# Designing a helical minibinder against bacterial thioredoxin

This site on bacterial thioredoxin posed a problem of mixed chemistry. Hydrophobic side chains from helices and strands lay beside both acidic and basic residues, with the C-terminal tail along one edge. A binder had to cover the nonpolar surface without stripping water from charges it could not pair.

Target sequence: MNVIELTNRTFSKIVAQNALVVVDFWAEWCEPCKSFAKVIEQLAPKYSDVVFGSVDIDREQDLATDFAIRSVPTILILKQQVVVYADSGALTESVLTELIDQAKALDISKLTP

Starting 83-residue minibinder: QIEEGMADPAIYYILLARQITEEMIEKGVDEEEAEEILKDFKKALKEVEKEASGGSEKGRRKQKEKNIELLRKLKKELEELLQ

Predicted structure:
Amino acid sequence: MNVIELTNRTFSKIVAQNALVVVDFWAEWCEPCKSFAKVIEQLAPKYSDVVFGSVDIDREQDLATDFAIRSVPTILILKQQVVVYADSGALTESVLTELIDQAKALDISKLTP
Amino acid sequence: QIEEGMADPAIYYILLARQITEEMIEKGVDEEEAEEILKDFKKALKEVEKEASGGSEKGRRKQKEKNIELLRKLKKELEELLQ
Repeated sequence: MNVIELTNRTFSKIVAQNALVVVDFWAEWCEPCKSFAKVIEQLAPKYSDVVFGSVDIDREQDLATDFAIRSVPTILILKQQVVVYADSGALTESVLTELIDQAKALDISKLTP
Repeated sequence: QIEEGMADPAIYYILLARQITEEMIEKGVDEEEAEEILKDFKKALKEVEKEASGGSEKGRRKQKEKNIELLRKLKKELEELLQ
């Protein structure tokens, strides 16, 4: 499995250590989250240079609060610790692929807050 | 929605503060005390966000300067706990 579980304790270290991180915020009660998790599992092996993380918002409530998560699934893409994509709703594999490829090409030197 | 993520500078600074806090805990800072300092940082960061002038460049620069000062303060407070 190329998808790792992220917690309040591990999230910041993983994001600091990896240039491109895709995060899936989910909950057990969220049916669309289950189908989206399968999309991520299918896609993750194709990107050895991208970390795919999952966050259970019921267990990791501080993370959900910090990122203002209001619905699930919510997808974040972080490049060099800058959030370059954030939206709710499950994505298709093709749309997620396009977003990841765009994030890889993005020059964030002028986008750092 | 890349623009939406980049328009929320608080997330970036929260991530940096979390990293500093975890590093200090690994060096021996008491976890409960460190978490309280981090909590105070998050509260202060939200106050800076509320005070920020809309989307003006001057307002964003002033907000950034305050956010950096809050990080510096957090790091200093954590370092004092090691001493």

All structures here were modeled, and every effect on binding was computed from them rather than measured.

In the starting model, the binder's first helix set I11 and L15 against target F67, while its Y12 and Y13 met the target's tail. Binder R18 and K42 formed salt bridges with target D66, and binder E26 and E31 paired with target K13 and R9, respectively. Each variant was made by mutating the running best binder and was compared with it.

## The binder's N-terminal loop and the start of its first helix

Variant 1 combined I2->F with I14->Y, and predicted affinity fell sharply. Binder I2 had rested on target V84, and binder I14 on target D66. With the aromatic replacements, the complex could not be modeled reliably. The rings may have been too bulky, but neither mutation could be singled out.

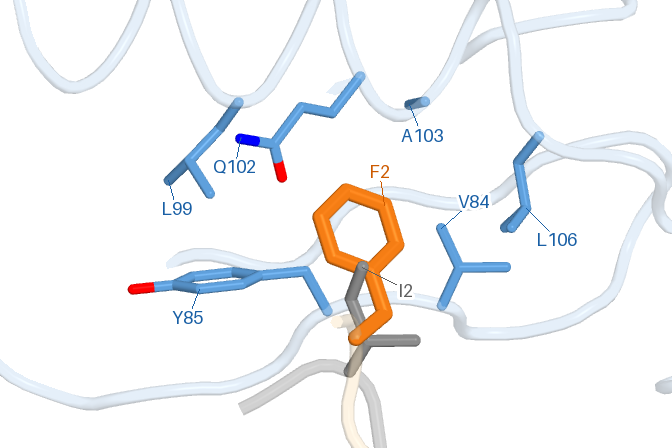
I2->F, with the old side chain in gray, the new one in orange, and target V84, Y85, L99, Q102, A103 and L106 in blue. In every panel, a dashed line is a polar contact in that particular model; the text counts only contacts that most of the models share.

Variant 2, Q1->N, left predicted binding about the same. The shorter amide grazed target L99 and Q102 instead of Y85, and binder K42 lost its packing against target D66. Such glancing contact at the chain end probably contributed little.

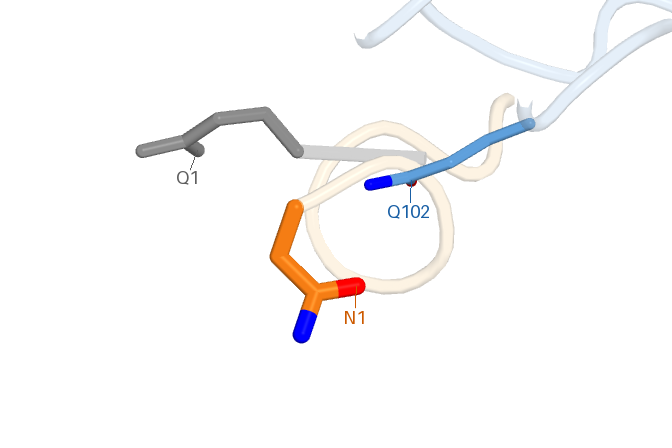
Q1->N near target Q102, with the old binder overlaid on the new pose.

I11->A, in variant 3, also came out level in the prediction. Alanine kept the contact with target F67 but no longer reached V83. Binder M6, A7 and D8 gained contacts along target V82 and V83, including a backbone hydrogen bond, while binder P9 left target P113. These gains may have offset the losses.

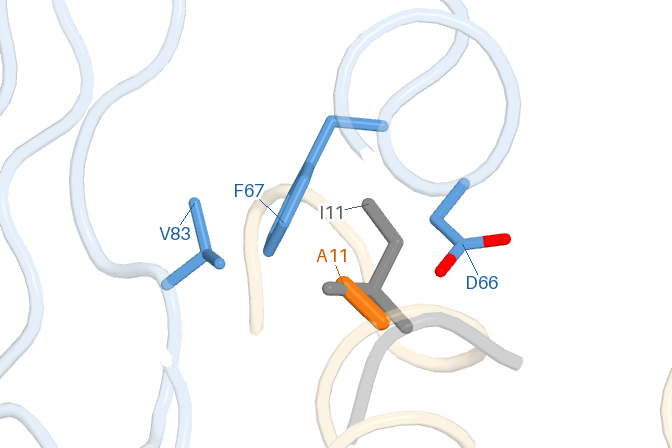
I11->A beside target D66, F67 and V83.

Variant 4 carried E4->Q, which made no appreciable difference to the calculation. Neither the acid nor the neutral amide held a lasting contact with the target, so this charge appeared unimportant. The starting design remained the running best.

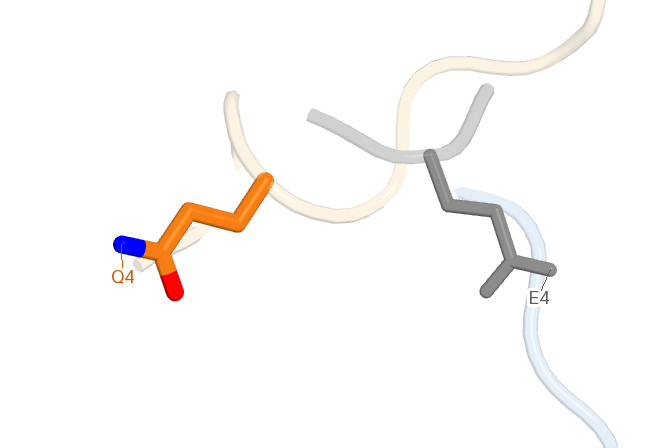
E4->Q, with the old binder overlaid on the new pose and no target residue near enough to draw.

With E3->N in variant 5, predicted affinity rose. Neither glutamate nor asparagine touched the target consistently, so the contacts did not explain the gain. An effect on the loop's charge or conformation was possible. The mutation was carried forward in the new running best.

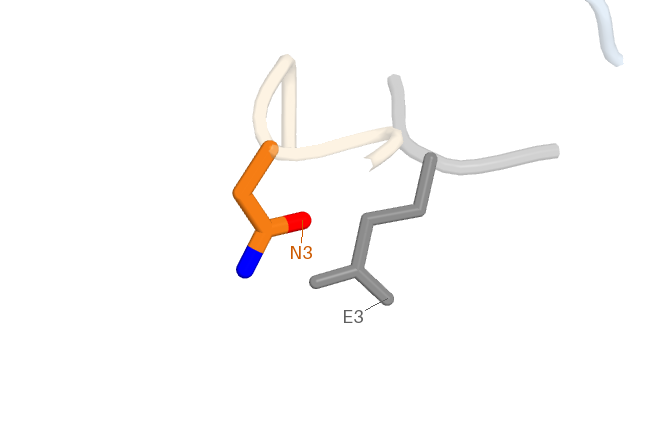
E3->N, with the old binder superposed on the new pose and no target residue within drawing range.

## The first helix against the target's acidic patch and tail

Variant 6, I14->L, came out behind in the prediction. Leucine lay against target D66 as isoleucine had. At target P113, however, binder Y13 lost its hydrogen bond and binder K64 its packing, although binder R72 gained a hydrogen bond there. Moving the side chain's branch point may have shifted how the helix sat.

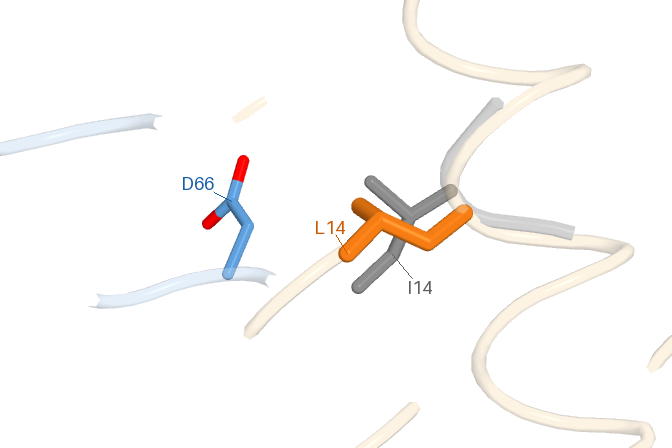
I14->L next to target D66.

Variant 7 paired Y13->F with L16->K and was predicted to diminish binding. Lacking the hydroxyl, binder F13 lost the hydrogen bond to the backbone of target P113 and only brushed that residue. Binder K16 hydrogen-bonded to target Q81, which leucine had scarcely reached, and binder R18 gained contact with target L63. The loss at the tail may have outweighed these gains, though the mutations were not separated.

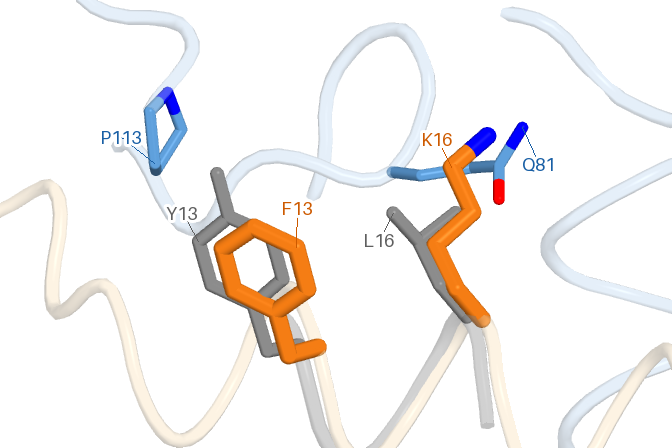
Y13->F and L16->K with target Q81 and P113.

## The charged rim and the aromatic center

The calculation favored variant 8, which carried E35->D and V48->A. Binder D35 formed a salt bridge with target R9, where the longer glutamate had found no stable partner. Binder position 48 made no lasting target contact in either form. Binder A7, R18 and E22 also settled against target V83, L63 and R9, respectively, while binder Y13 lost its packing on target P113. The new charge pair was a plausible cause, but was not isolated. Both mutations entered the running best.

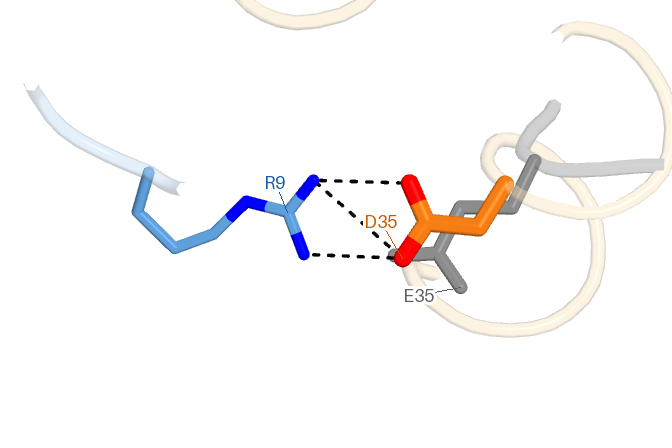
E35->D beside target R9.

Variant 9 introduced G5->M and L15->A, and predicted affinity fell steeply. Binder L15 had spanned target F11 and F67, whereas alanine reached only F67. Methionine added a contact with target V84 that glycine had lacked, and binder Y12 drew away from target Q81. Uncovering the aromatic patch was a likely cost, although losing a flexible loop glycine could also have mattered.

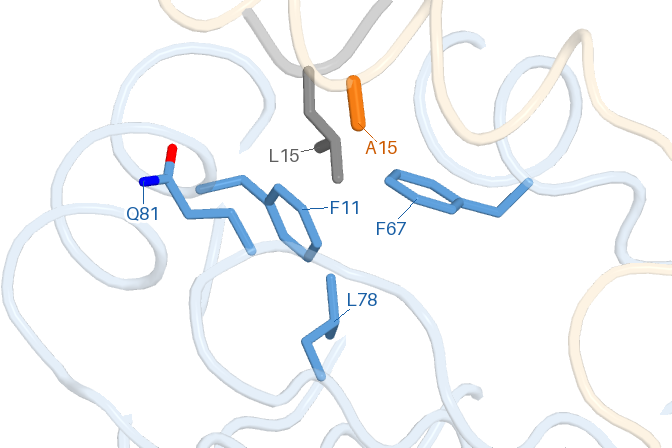
L15->A among target F11, F67, L78 and Q81.

Together, I25->R and K42->I put variant 10 far behind in the prediction. Binder I42 still touched target D66 but, being uncharged, could not keep the salt bridge. Binder R25 lost isoleucine's faint contact with target R9, and the bridge from binder D35 to that arginine disappeared. New nonpolar contacts with target V15, V82 and V83 did not compensate. Disrupted charge pairing was one possible explanation, and either mutation could have contributed.

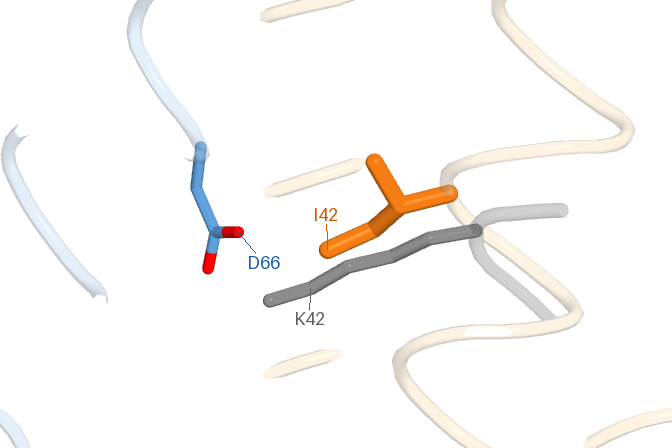
K42->I next to target D66.

## The polar face near the target's N-terminus

Variant 11, with Q19->N and Q63->L, was predicted to boost binding. In the running best, binder Q19 had leaned on target A16; N19 instead made a backbone hydrogen bond with target S12. Binder Y13 regained its packing against target P113, while binder position 63 held no regular target contact before or after. The shorter amide may have seated the first helix better, or leucine may have steadied the third. Both mutations were kept in the new running best.

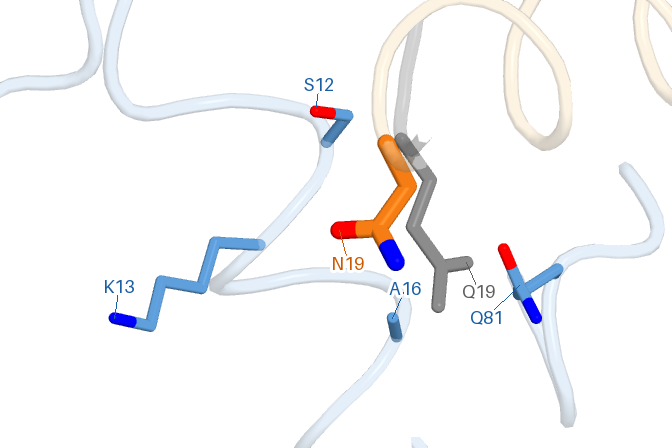
Q19->N with target S12, K13, A16 and Q81.

I25->Q alone, in variant 12, was strongly disfavored by the calculation. Isoleucine had only skimmed target R9, and glutamine made no lasting contact. Yet binder E22 lost its packing and salt bridge with target R9, and binder N19 switched its hydrogen bond from target S12 to Q81. Binder I25 may therefore have served as a hydrophobic support that positioned its neighbors, a reading that also fitted the arginine in variant 10.

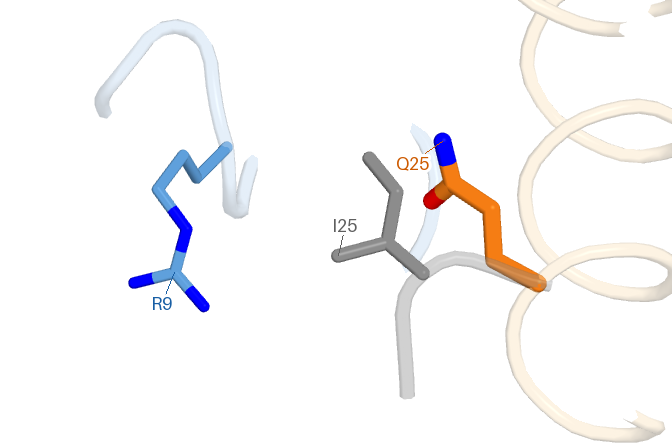
I25->Q near target R9.

## Salt bridges and aromatic packing across the interface

Variant 13 combined R18->M with K76->R, and predicted affinity held roughly steady. Binder R18 had hydrogen-bonded to the backbone of target N8, lain against target L63 and paired with target D66. Methionine exchanged all of this for packing on target S12, while binder position 76 stayed out of the interface. Arginine thus appeared replaceable, perhaps because its polar bonds only just repaid the cost of shedding water. Neither mutation was kept.

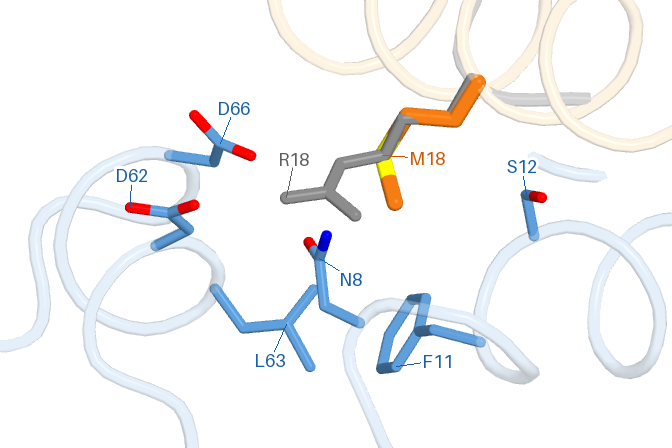
R18->M among target N8, F11, S12, D62, L63 and D66.

Predicted affinity fell with R18->K and D35->A in variant 14. Lysine kept the salt bridge to target D66, hydrogen-bonded to target N8 and touched target S12 in place of L63. Alanine gave up the bridge to target R9, and binder I14 and L15 slipped off target D66 and F67, respectively. Since methionine had been tolerated at binder position 18, the missing aspartate was the likelier cause, though this remained an inference.

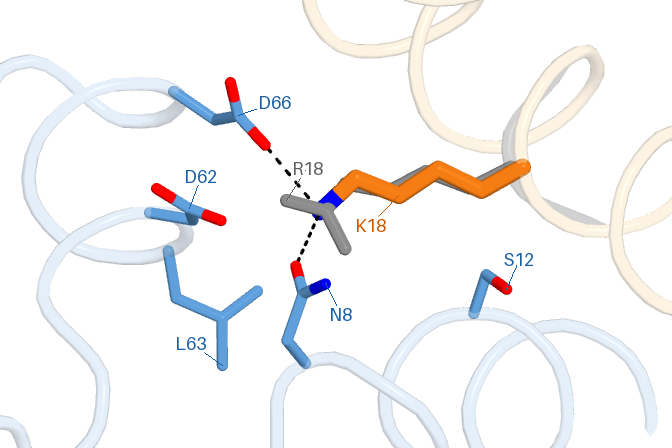
R18->K with target N8, S12, D62, L63 and D66.

Variant 15, carrying Y12->W and K42->H, came out far behind in the prediction. Binder Y12 had nestled among target Q81, V82, T112 and P113, and binder K42 had paired with target D66. No dependable arrangement emerged for the new complex. The indole may have been too large, and a mostly neutral histidine would be a poor partner for aspartate, but no contacts were available to test either idea.

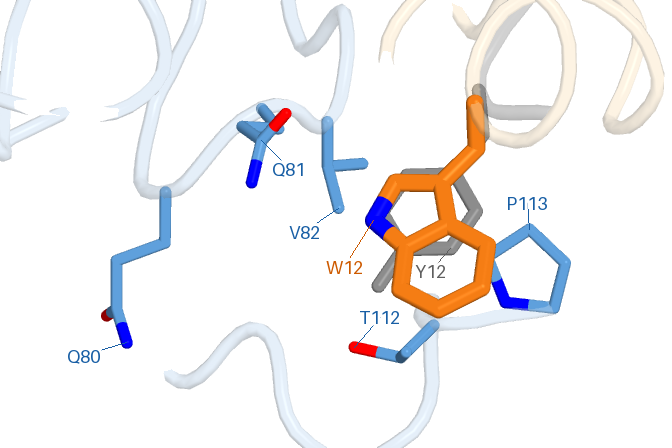
Y12->W with target Q80, Q81, V82, T112 and P113.

The calculation disfavored Y12->F with E22->D in variant 16. Phenylalanine touched the same target residues as tyrosine. Binder D22 kept the salt bridge to target R9 but lost the packing that glutamate's longer chain had supplied. Binder I14 also left target D66, binder R18 moved from target L63 toward the like charge of target R9, and binder N19 lost its hydrogen bond to target S12. The shorter acid may have pulled this region out of place, though a role for the missing hydroxyl could not be excluded.

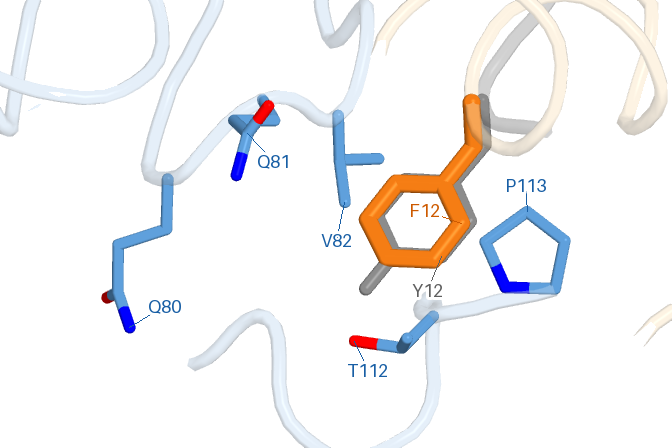
Y12->F among target Q80, Q81, V82, T112 and P113.

In variant 17, G5->I and R18->E were predicted to diminish binding greatly. Binder G5 had made no regular target contact, while binder R18 had engaged target N8, L63 and D66. The new model was too uncertain to assign contacts. Repulsion between glutamate and target D66 was plausible, but so was strain from a branched residue in the loop, particularly as variant 9 had also replaced that glycine.

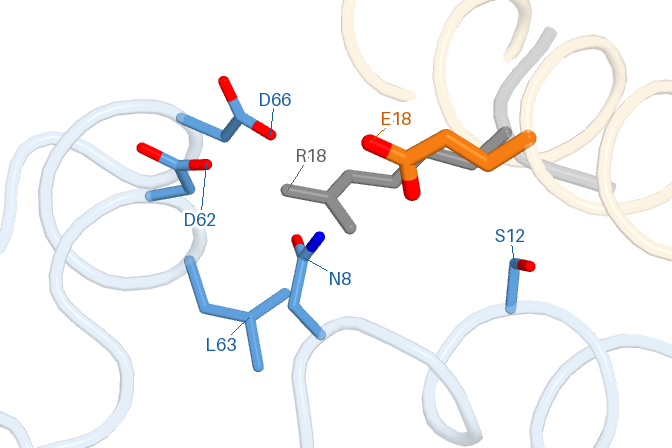
R18->E near target N8, S12, D62, L63 and D66.

## The whole interface

The best design overall was variant 11, which carried E3->N, Q19->N, E35->D, V48->A and Q63->L. It came out far ahead of the starting design in the prediction, and its interface was modeled with confidence. In that model, binder I2 lay against target V84, L99, Q102 and A103. Binder N3 shared a backbone hydrogen bond with target V84, which had not been evident when that mutation was introduced.

Final sequence: QINEGMADPAIYYILLARNITEEMIEKGVDEEEADEILKDFKKALKEAEKEASGGSEKGRRKLKEKNIELLRKLKKELEELLQ

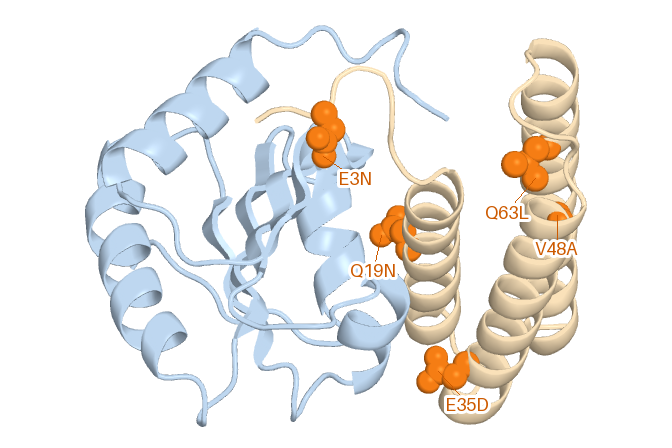
The whole final complex, with the target in pale blue, the binder in pale orange and the side chains that differ from the start as orange spheres.

The predictions favored a binder whose first helix carried a closely fitted hydrophobic face. That meant leucine at binder position 15 across target F11 and F67, isoleucine at binder position 14, and tyrosines at binder positions 12 and 13 against the target's tail. Binder I25 was also preferred despite its marginal contact. Among these preferences, only those at positions 14 and 25 rested on single mutations.

Around that face, the calculations favored complementary polar groups: the acids E22, E31 and D35 on the binder around target R9, binder E26 near target K13, binder K42 opposite target D66, and the short amide of binder N19 beside target S12. Binder positions 1, 4 and 11 tolerated the changes tried, and position 18 accepted methionine as well as arginine.

The predictions argued most directly against a polar residue at binder position 25 and leucine at 14. With less certainty, because the mutations came in pairs, they also argued against larger rings at binder positions 2, 12 and 14, a small side chain at 15, an acid at 18, a shorter acid at 22, loss of the tyrosine hydroxyls at 12 and 13, loss of charge at 35 or 42, and bulky replacements for G5.